Designing a minibinder against the helicase BlpT

This site on BlpT, a helicase from Streptococcus halichoeri, poses a problem of mixed chemistry. Methionine, leucine and aromatic side chains lie among charged groups and exposed backbone, across both helices and loops. A binder has to cover the greasy parts while giving any polar group it buries a substitute for water.

The target sequence, which may be one domain of the protein, is: MEDKKFLETALQKISNFREAVLNDIPDSMDKRKLLGYIDDAISGLKSSKKINNKTFINLERFYQSSSMLIGLSTLRLEGVCYITWRDYDKFHFDHVKPNLKLYGNVFLM

The starting design, a helical minibinder of 72 residues, is: SVKKKAKLVIYALWEASQPYFREGDKEKVEKLRKLYKKLNENPEDYKEVIKELGKIDPEIAEKFLEEFPDLL

Co-folded model of the target and the binder:
Amino acid sequence: MEDKKFLETALQKISNFREAVLNDIPDSMDKRKLLGYIDDAISGLKSSKKINNKTFINLERFYQSSSMLIGLSTLRLEGVCYITWRDYDKFHFDHVKPNLKLYGNVFLM
Amino acid sequence: SVKKKAKLVIYALWEASQPYFREGDKEKVEKLRKLYKKLNENPEDYKEVIKELGKIDPEIAEKFLEEFPDLL
């Protein structure tokens, strides 16, 4: 996938998730943490002109931190939040995970 | 070192939970959430928690114990 397409696709999918979180998740400490992870990921993508190892590490950090809140903490995703998260999850599996070479067991959260 | 071991077990809980979350296995997800809460409240419980994880997902528990035997 070309760098521009990668960055634009990641940004669009995370932004779709952000909108769903704002609209559908009740206010909580975990919601505030999740929005922080989302905003950091969006900021990093917007400041990037090309993808590199830092790009993939930053997206993996976002993924691990966010999926911990969604899977094991207090957040419960339904409806549009669930759909947009699963859409990013598939993108992450297809396009981010394969590029995390040489990192081994990376615990970023 | 208790904090470091507790973090490894939290990561094991996270890894185990992802396929069950995607599949919609609410029973297993809720069991893993209870273990996550227990471990966050009492990091010293990491040995008990990895044993309980082994009852839910023996494959993930075995994977982590092979690499980090001190978790038992």
């Amino acid at each position: 996938m070309e760098d521009k397409k990668f960055l634009e696709t990641a940004l669009q999918k995370i932004s779709n998730f952000r909108e769903a979180v704002l609209n559908d998740i009740p206010d909580s400490m975990d919601k505030r943490k999740l929005l922080g992870y989302i905003d950091d990921a969006i900021s990093g993508l917007k400041s990037s002109k090309k993808i590199n190892n830092k790009t993939f590490i930053n997206l993996e950090r976002f993924y691990q931190s966010s999926s911990m809140l969604i899977g094991l903490s207090t957040l419960r995703l339904e409806g549009v939040c669930y759909i947009t998260w699963r859409d990013y999850d598939k993108f992450h599996f297809d396009h981010v995970k394969p590029n995390l070479k040489l990192y081994g067991n990376v615990f970023l959260m | 070192s208790v904090k470091k071991k507790a973090k490894l077990v939290i990561y094991a809980l996270w890894e185990a939970s992802q396929p069950y979350f995607r599949e919609g296995d609410k029973e297993k997800v809720e069991k893993l959430r209870k273990l996550y809460k227990k471990l966050n409240e009492n990091p010293e419980d990491y040995k008990e928690v990895i044993k309980e994880l082994g009852k839910i997902d023996p494959e993930i528990a075995e994977k982590f114990l092979e690499e980090f035997p001190d978790l038992l």

All structures here are computed models, and all binding outcomes are predictions drawn from them rather than measurements.

At the start, the binder's first helix lays Ile10, Tyr11, Trp14, Ser17, Phe21 and Arg22 along the target. Its second helix brings Glu30, Arg33 and Tyr36 against the stretch from target Met68 to Arg76, and its fourth reaches target Asn105. Substitutions always refer to the binder, and each mutant is compared with the parent sequence, meaning the best design up to that point.

The first mutant is Lys7Glu/Tyr11Val. Both residues sit in the first helix, where Lys7 has no steady target contact and Tyr11 lies against target Phe107 and Met109 while hydrogen bonding to the backbone of Val106. For this pair, predicted binding to the target is much lower. Val11 reaches only target Asn105, Glu7 finds no partner, and binder Trp14 loses target Tyr63 and Met109. New backbone hydrogen bonds from binder Gln18 and Arg33 apparently do not compensate. Losing the ring is a plausible cause, though the charge reversal may contribute.

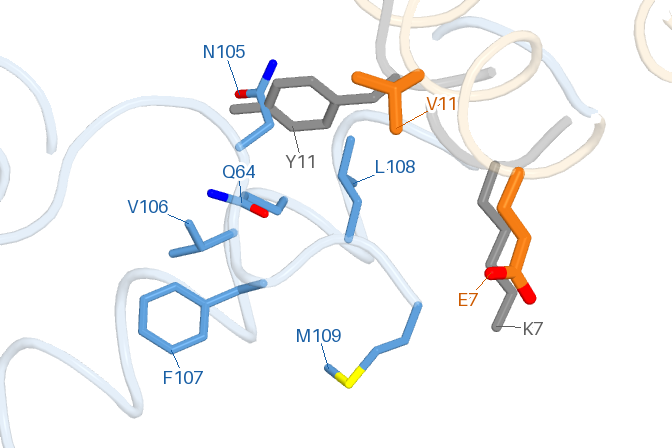
Tyr11Val and Lys7Glu near target Asn105, Val106, Phe107 and Met109, with old side chains gray, new ones orange and target residues blue. Here and below, any dashes link polar atoms that lie close in one sampled model; some don't hold up in repeat predictions, and the text doesn't count them.

Gln18Ile/Phe68Tyr changes a first-helix glutamine that grazes target Tyr63 and Ser67, and a loop phenylalanine with no steady contact. The models make it likely a large improvement, and it becomes the parent sequence. Ile18 now packs against target Tyr63, while binder Tyr68 just brushes Phe107. A nonpolar side chain probably suits the tyrosine ring better than an amide that is costly to strip of water, but neither substitution is tested alone.

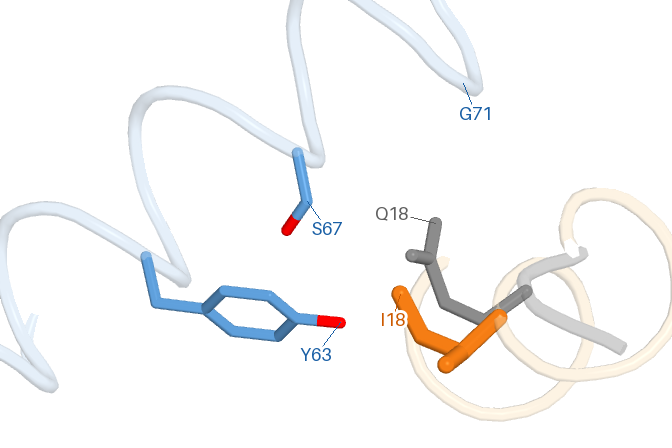
Gln18Ile beside target Tyr63, Ser67 and Gly71.

Lys63Ile replaces a fourth-helix lysine that lightly touches target Asn105. It likely disfavors complex formation in the models. The isoleucine makes no steady contact, which suggests that a long, polar-tipped side chain is better suited to reaching the asparagine.

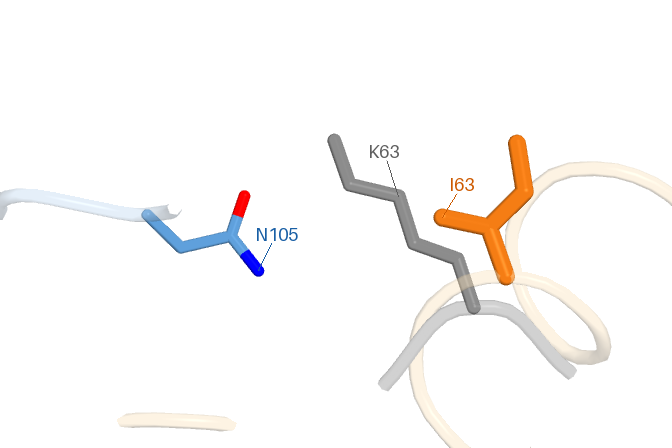
Lys63Ile near target Asn105.

In Leu8Val/Tyr36Met, the first-helix leucine only skims target Phe107, whereas the second-helix tyrosine rests on Met68, Leu72 and Ser73. Predicted binding is much lower for this mutant. It yields no reliable model of the complex, so its contacts cannot be read. A flexible methionine may be a poor replacement for a broad ring, and valine is less comfortable in a helix than leucine; either could matter.

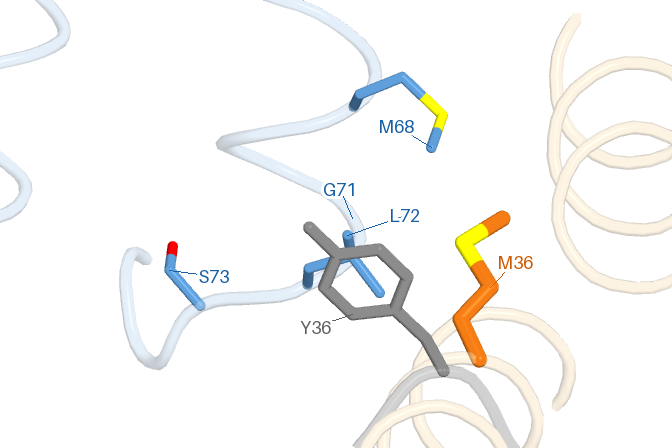
Tyr36Met with target Met68, Gly71, Leu72 and Ser73.

Phe21Ile/Leu32Ile alters a first-helix ring that packs against target Ile70 and Tyr82, and a second-helix leucine at the edge of target Leu72. By prediction, it is likely a setback. Ile21 keeps Ile70 but trades packing on Tyr82 for a backbone hydrogen bond, and Ile32 remains marginal. Contacts shift along the first helix, with binder Ile10 leaving Met68 and Ser17 moving from Leu72 to Gly71. The smaller side chain at position 21 may seat the helix differently, although its effect is not isolated.

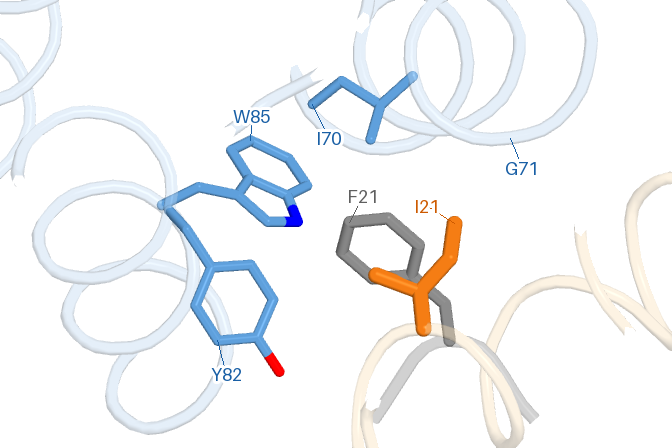
Phe21Ile among target Ile70, Gly71, Tyr82 and Trp85.

Val29Leu lengthens a second-helix residue that makes glancing contact with target Gly71. The prediction is that it favors complex formation, and it is carried forward. Leu29 touches Gly71 just as lightly, so the contacts do not explain the gain. Leucine's stronger preference for helices may steady this part of the binder.

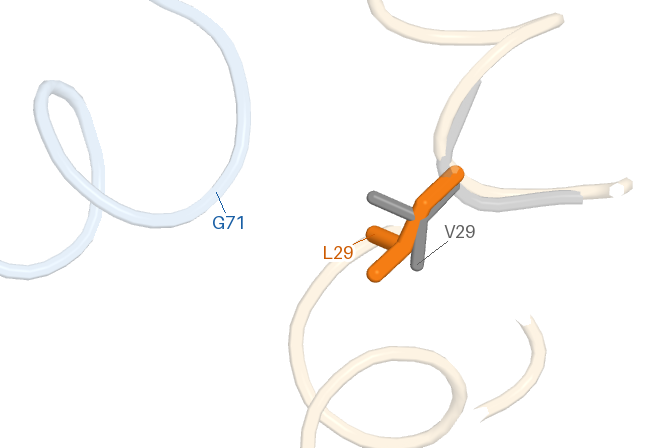
Val29Leu opposite target Gly71.

Trp14Val/Tyr36Ala removes two aromatic rings. Trp14 lies against target Tyr63, Gln64 and Met68 and hydrogen bonds to Ser67, while Tyr36 covers Met68, Leu72 and Ser73. For this mutant, computed binding is lower. Val14 packs on Ser67, Met68 and Leu72 without the hydrogen bond, and Ala36 retains only Leu72. Binder Arg33 also loses its bond to the backbone of target Ile70. Small side chains probably cover too little of this surface, despite some new packing from binder Leu8, Ile18 and Phe21.

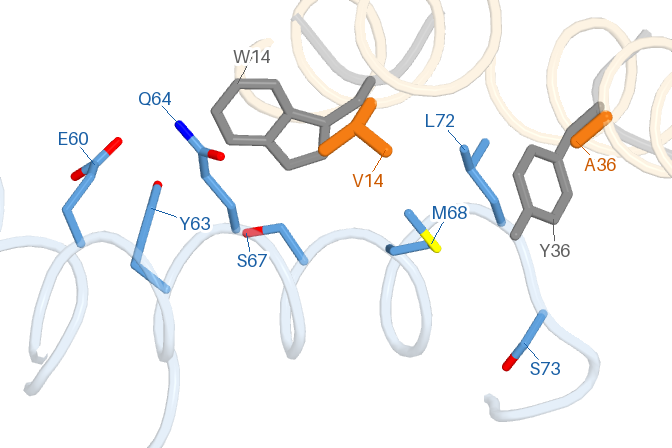
Trp14Val and Tyr36Ala with target Tyr63, Gln64, Ser67, Met68, Leu72 and Ser73.

Leu13Ala/Glu66Lys shortens a first-helix leucine that grazes target Leu72 and reverses the charge of a fourth-helix residue with no steady contact. It is likely an improvement, according to the models, and both substitutions join the parent sequence. Neither new residue gains a contact itself. Instead, binder Tyr11 picks up target Met68, Trp14 exchanges Tyr63 for Phe107, and binder Lys63 forms a hydrogen bond to Asn105. The benefit thus seems indirect, perhaps a small resettling of the helices, and cannot be assigned to either substitution.

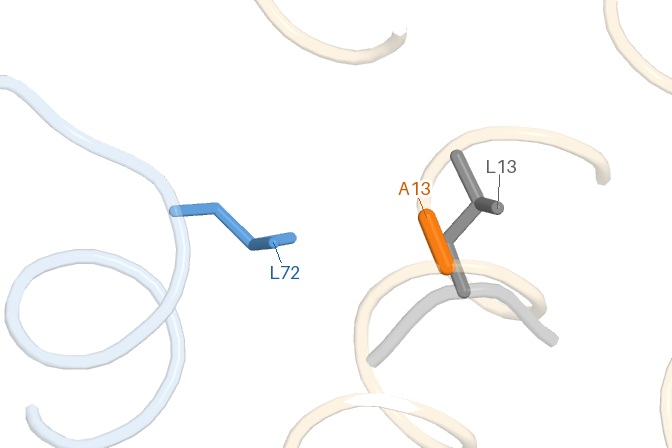
Leu13Ala next to target Leu72.

Tyr11Ile/Tyr36His changes both interface tyrosines, the first now resting on target Met68, Phe107 and Met109, the second on Met68, Leu72 and Ser73. It likely disfavors formation of the modeled complex. Ile11 has no steady contact, and His36 keeps only Leu72, adding a hydrogen bond to its backbone. Polar contacts appear elsewhere, including a salt bridge from binder Lys26 to target Glu78, but the bond to Asn105 goes. The gains seem insufficient to replace aromatic packing around Met68.

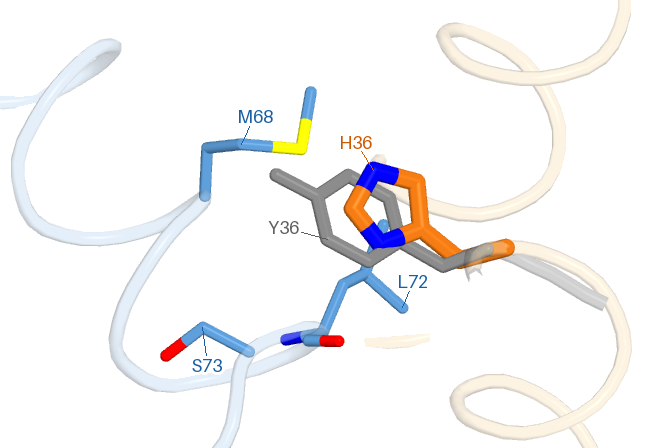
Tyr36His with target Met68, Leu72 and Ser73.

Lys7Glu/Glu30Leu pairs the charge reversal at Lys7, still without a steady contact, with replacement of the second-helix glutamate that forms a salt bridge to target Arg76. Predicted binding is much lower here, and no dependable pose emerges. Leucine cannot pair with the arginine's charge, which offers one explanation. However, both mutants containing Lys7Glu fare very poorly, so that substitution cannot be assumed harmless.

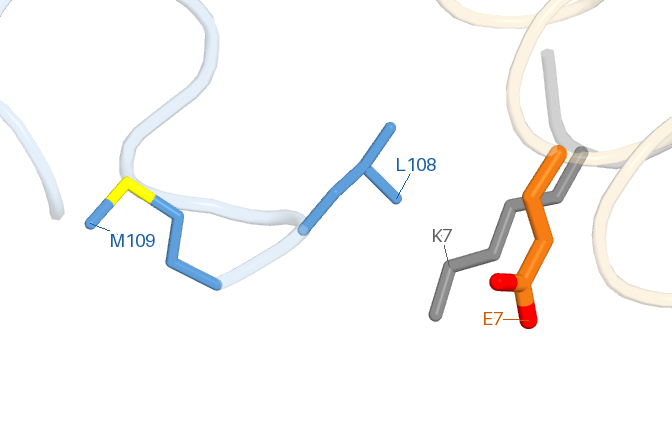
Lys7Glu near target Leu108 and Met109.

Glu30Asp keeps the charge that pairs with target Arg76 but shortens the side chain by one carbon. This is likely a setback for predicted binding. Asp30 only brushes Arg76, binder Arg33 loses its bond to the Ile70 backbone, and Trp14 shifts from target Phe107 and Met109 toward Tyr63. As a lone substitution, it suggests that the salt bridge depends on reach as well as charge.

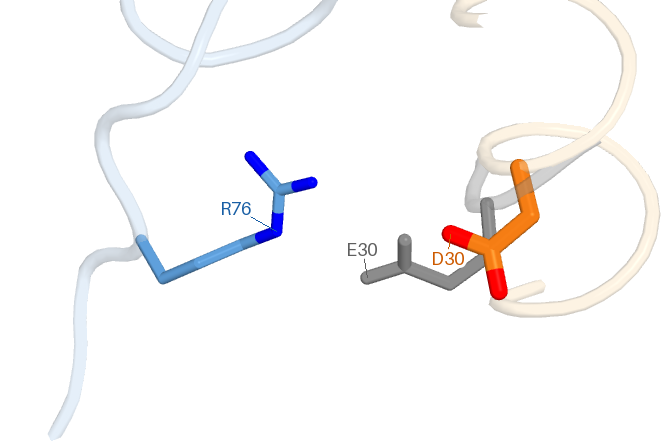
Glu30Asp facing target Arg76.

Phe64Val shrinks a fourth-helix ring that packs against target Phe107. In the models it likely disfavors complex formation. Val64 has no steady contact, and the loss spreads: binder Tyr11 leaves target Met68 and Met109, and Trp14 leaves Phe107. The phenylalanine may help hold this target loop against the aromatic residues of the first helix.

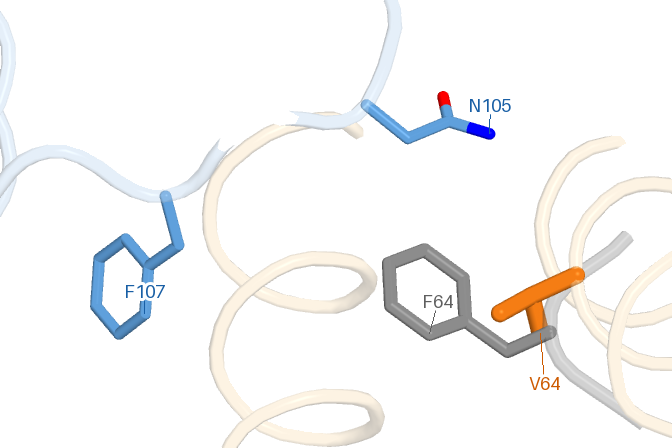
Phe64Val near target Asn105 and Phe107.

Tyr11Val/Leu29Gln revisits the tyrosine lying on target Met68, Phe107 and Met109, together with the leucine at the edge of Gly71. For this mutant, binding is predicted to be lower. Gln29 packs on Gly71 and hydrogen bonds to its backbone, but Val11 keeps only Met109. Binder Trp14 loses Phe107 and Met109, and Lys63 loses its bond to Asn105. Every mutant with a branched aliphatic residue at position 11 falls behind, consistent with a need for the ring, though each carries a second substitution.

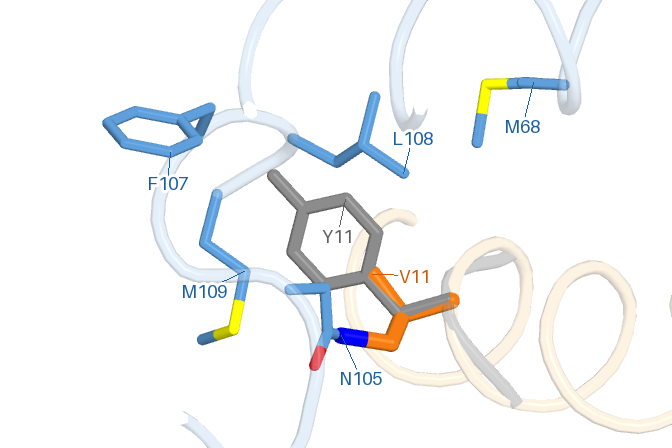
Tyr11Val among target Met68, Asn105, Phe107, Leu108 and Met109.

Arg22Glu/Leu29His changes that same leucine beside target Gly71 and a well-connected first-helix arginine. Arg22 forms a salt bridge with target Asp89, hydrogen bonds to Tyr63 and packs against Arg86 despite their like charges. The models mark this as likely a severe setback, and they give no trustworthy pose. Glutamate might suit Arg86, but it would face Asp89 with a repelling charge and give up the hydrogen bond donor. The histidine's share of the effect is unknown.

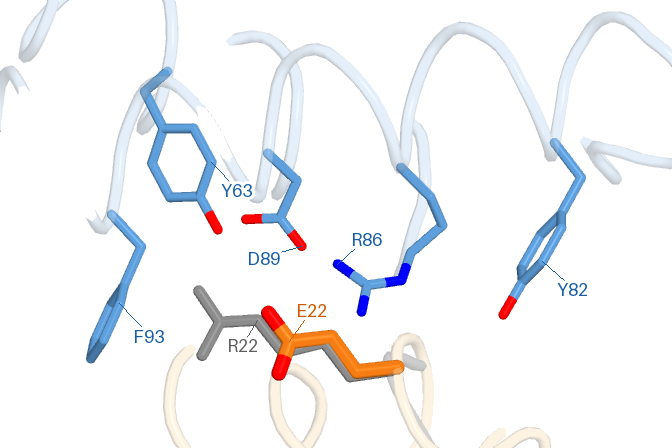
Arg22Glu, laid onto the parent's pose, with target Tyr63, Arg86, Asp89 and Phe93.

In Trp14Tyr/Glu30Gln, the tryptophan spans target Gln64, Met68, Phe107 and Met109 and hydrogen bonds to Ser67, while the glutamate pairs with Arg76. The mutant is predicted to strongly disfavor complex formation. Tyr14 packs on Gln64, Ser67 and Met68 but lacks the hydrogen bond and the reach to Phe107 and Met109. Neutral Gln30 hardly meets Arg76, and binder Tyr11 slides toward Asn105 and Val106. These substitutions look conservative, yet they probably weaken two separate parts of the interface at once.

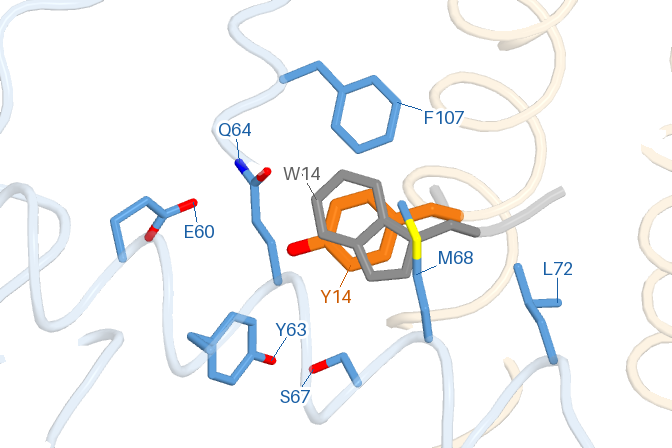
Trp14Tyr with target Tyr63, Gln64, Ser67, Met68, Leu72 and Phe107.

Arg33Ala truncates a second-helix arginine that hydrogen bonds to the backbone of target Ile70 and Gly71 and packs against Gly71, Leu72 and the like-charged Arg76. For Arg33Ala, predicted binding is much lower, with no convincing pose. Carbonyl groups near the end of a helix lack their usual partners, and arginine can donate to several together. Losing that cap and its packing seems to cost far more than relieving any repulsion from Arg76 saves.

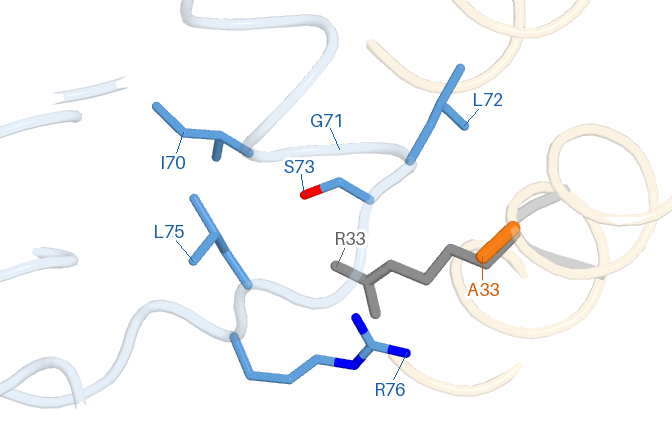
Arg33Ala, laid onto the parent's pose, with target Ile70, Gly71, Leu72 and Arg76.

Glu30Trp/Arg33Trp puts large rings in place of both the salt bridge to target Arg76 and the arginine bonded to the backbone of Ile70 and Gly71. It is likely a major setback by prediction, and the complex cannot be modeled with confidence. Tryptophan offers surface, but presumably reproduces neither the charge pairing nor arginine's fan of donors, and the rings may crowd the site.

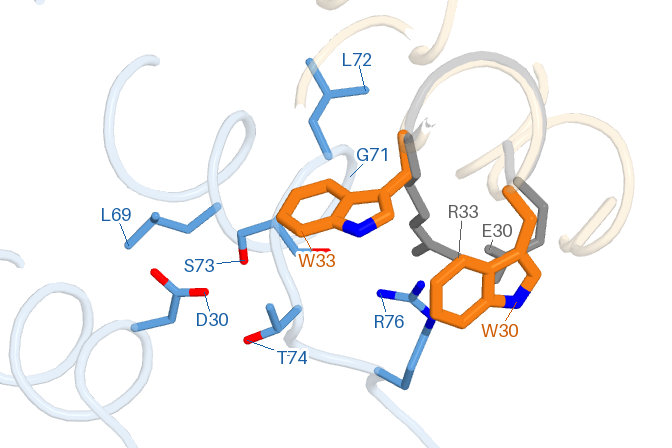
Arg33Trp and Glu30Trp, laid onto the parent's pose, with target Asp30, Gly71, Leu72, Ser73 and Arg76.

Arg33Asp places a negative charge where the arginine meets the target's Ile70 and Gly71 backbone, close to Arg76. The models indicate that it strongly disfavors complex formation, again without a reliable pose. Aspartate could in principle attract Arg76, but it is short and cannot donate to carbonyls. Together with the alanine and tryptophan results, this points to arginine's reach and hydrogen bonding as the important properties.

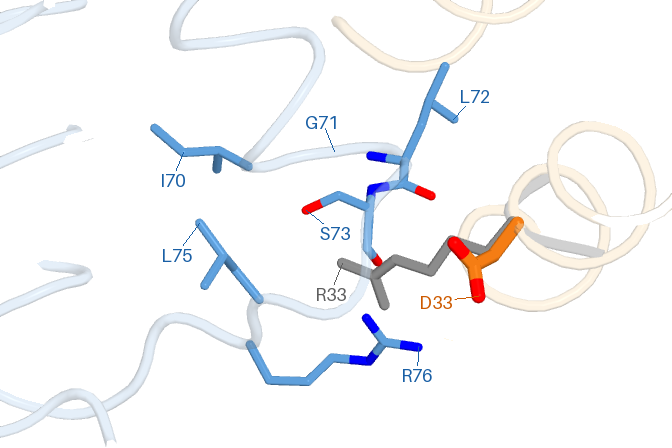
Arg33Asp, laid onto the parent's pose, with target Ile70, Gly71, Leu72 and Arg76.

Phe64Asn exchanges the ring on target Phe107 for a small amide. For this mutant, predicted binding is lower. Asn64 has no steady contact, binder Tyr11 and Trp14 both lose Phe107, and Trp14 also loses Met109, although Arg22 gains target Phe93. Since valine and asparagine both fall short, the position appears to need the ring's size and shape, with hydrophobicity alone insufficient.

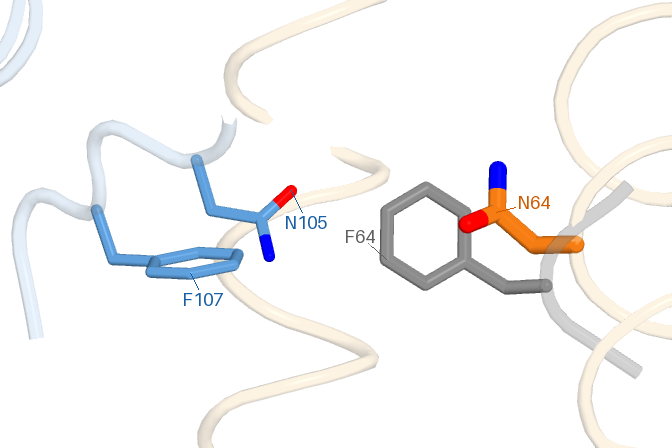
Phe64Asn near target Asn105 and Phe107.

The best design overall carries Leu13Ala/Gln18Ile/Val29Leu/Glu66Lys/Phe68Tyr. It is predicted to bind far better than the starting design, and its interface is modeled with confidence.

Its sequence is: SVKKKAKLVIYAAWEASIPYFREGDKEKLEKLRKLYKKLNENPEDYKEVIKELGKIDPEIAEKFLKEYPDLL

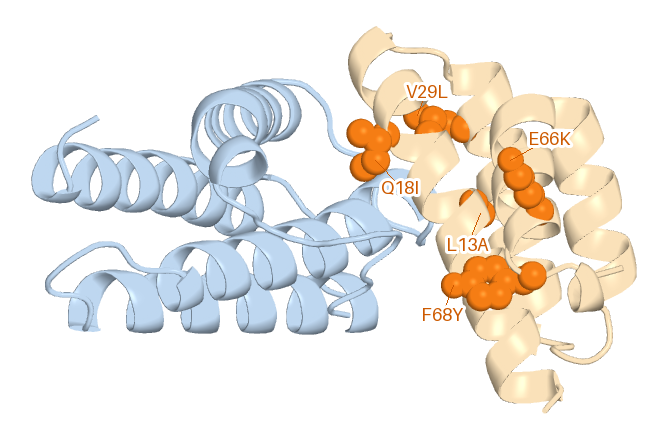
The final complex, with the target pale blue, the binder pale orange and the side chains that differ from the start shown as orange spheres.

The predictions favor a binder that meets the target's Met68, Phe107 and Met109 with large aromatic side chains: Tyr11 and Trp14, supported by Phe64 on Phe107 and Tyr36 across Met68 and Leu72. Binder Phe21 covers another patch formed by target Ile70, Leu77, Tyr82, Trp85 and Arg86, and nonpolar Ile18 sits against Tyr63. Among these positions, only Phe64 is tested alone. At the margins, the models favor Leu29 and accommodate a small Ala13.

The favored polar residues are long and matched to their partners. Binder Arg33 donates to the backbone of target Ile70 and Gly71, Glu30 reaches Arg76, and Lys63 reaches Asn105, each supported by a lone substitution. Arg22 pairs with target Asp89 and Tyr63, on less direct evidence. The predictions argue against shrinking the aromatic residues, shortening or neutralizing Glu30, and replacing either arginine merely because a target arginine lies nearby.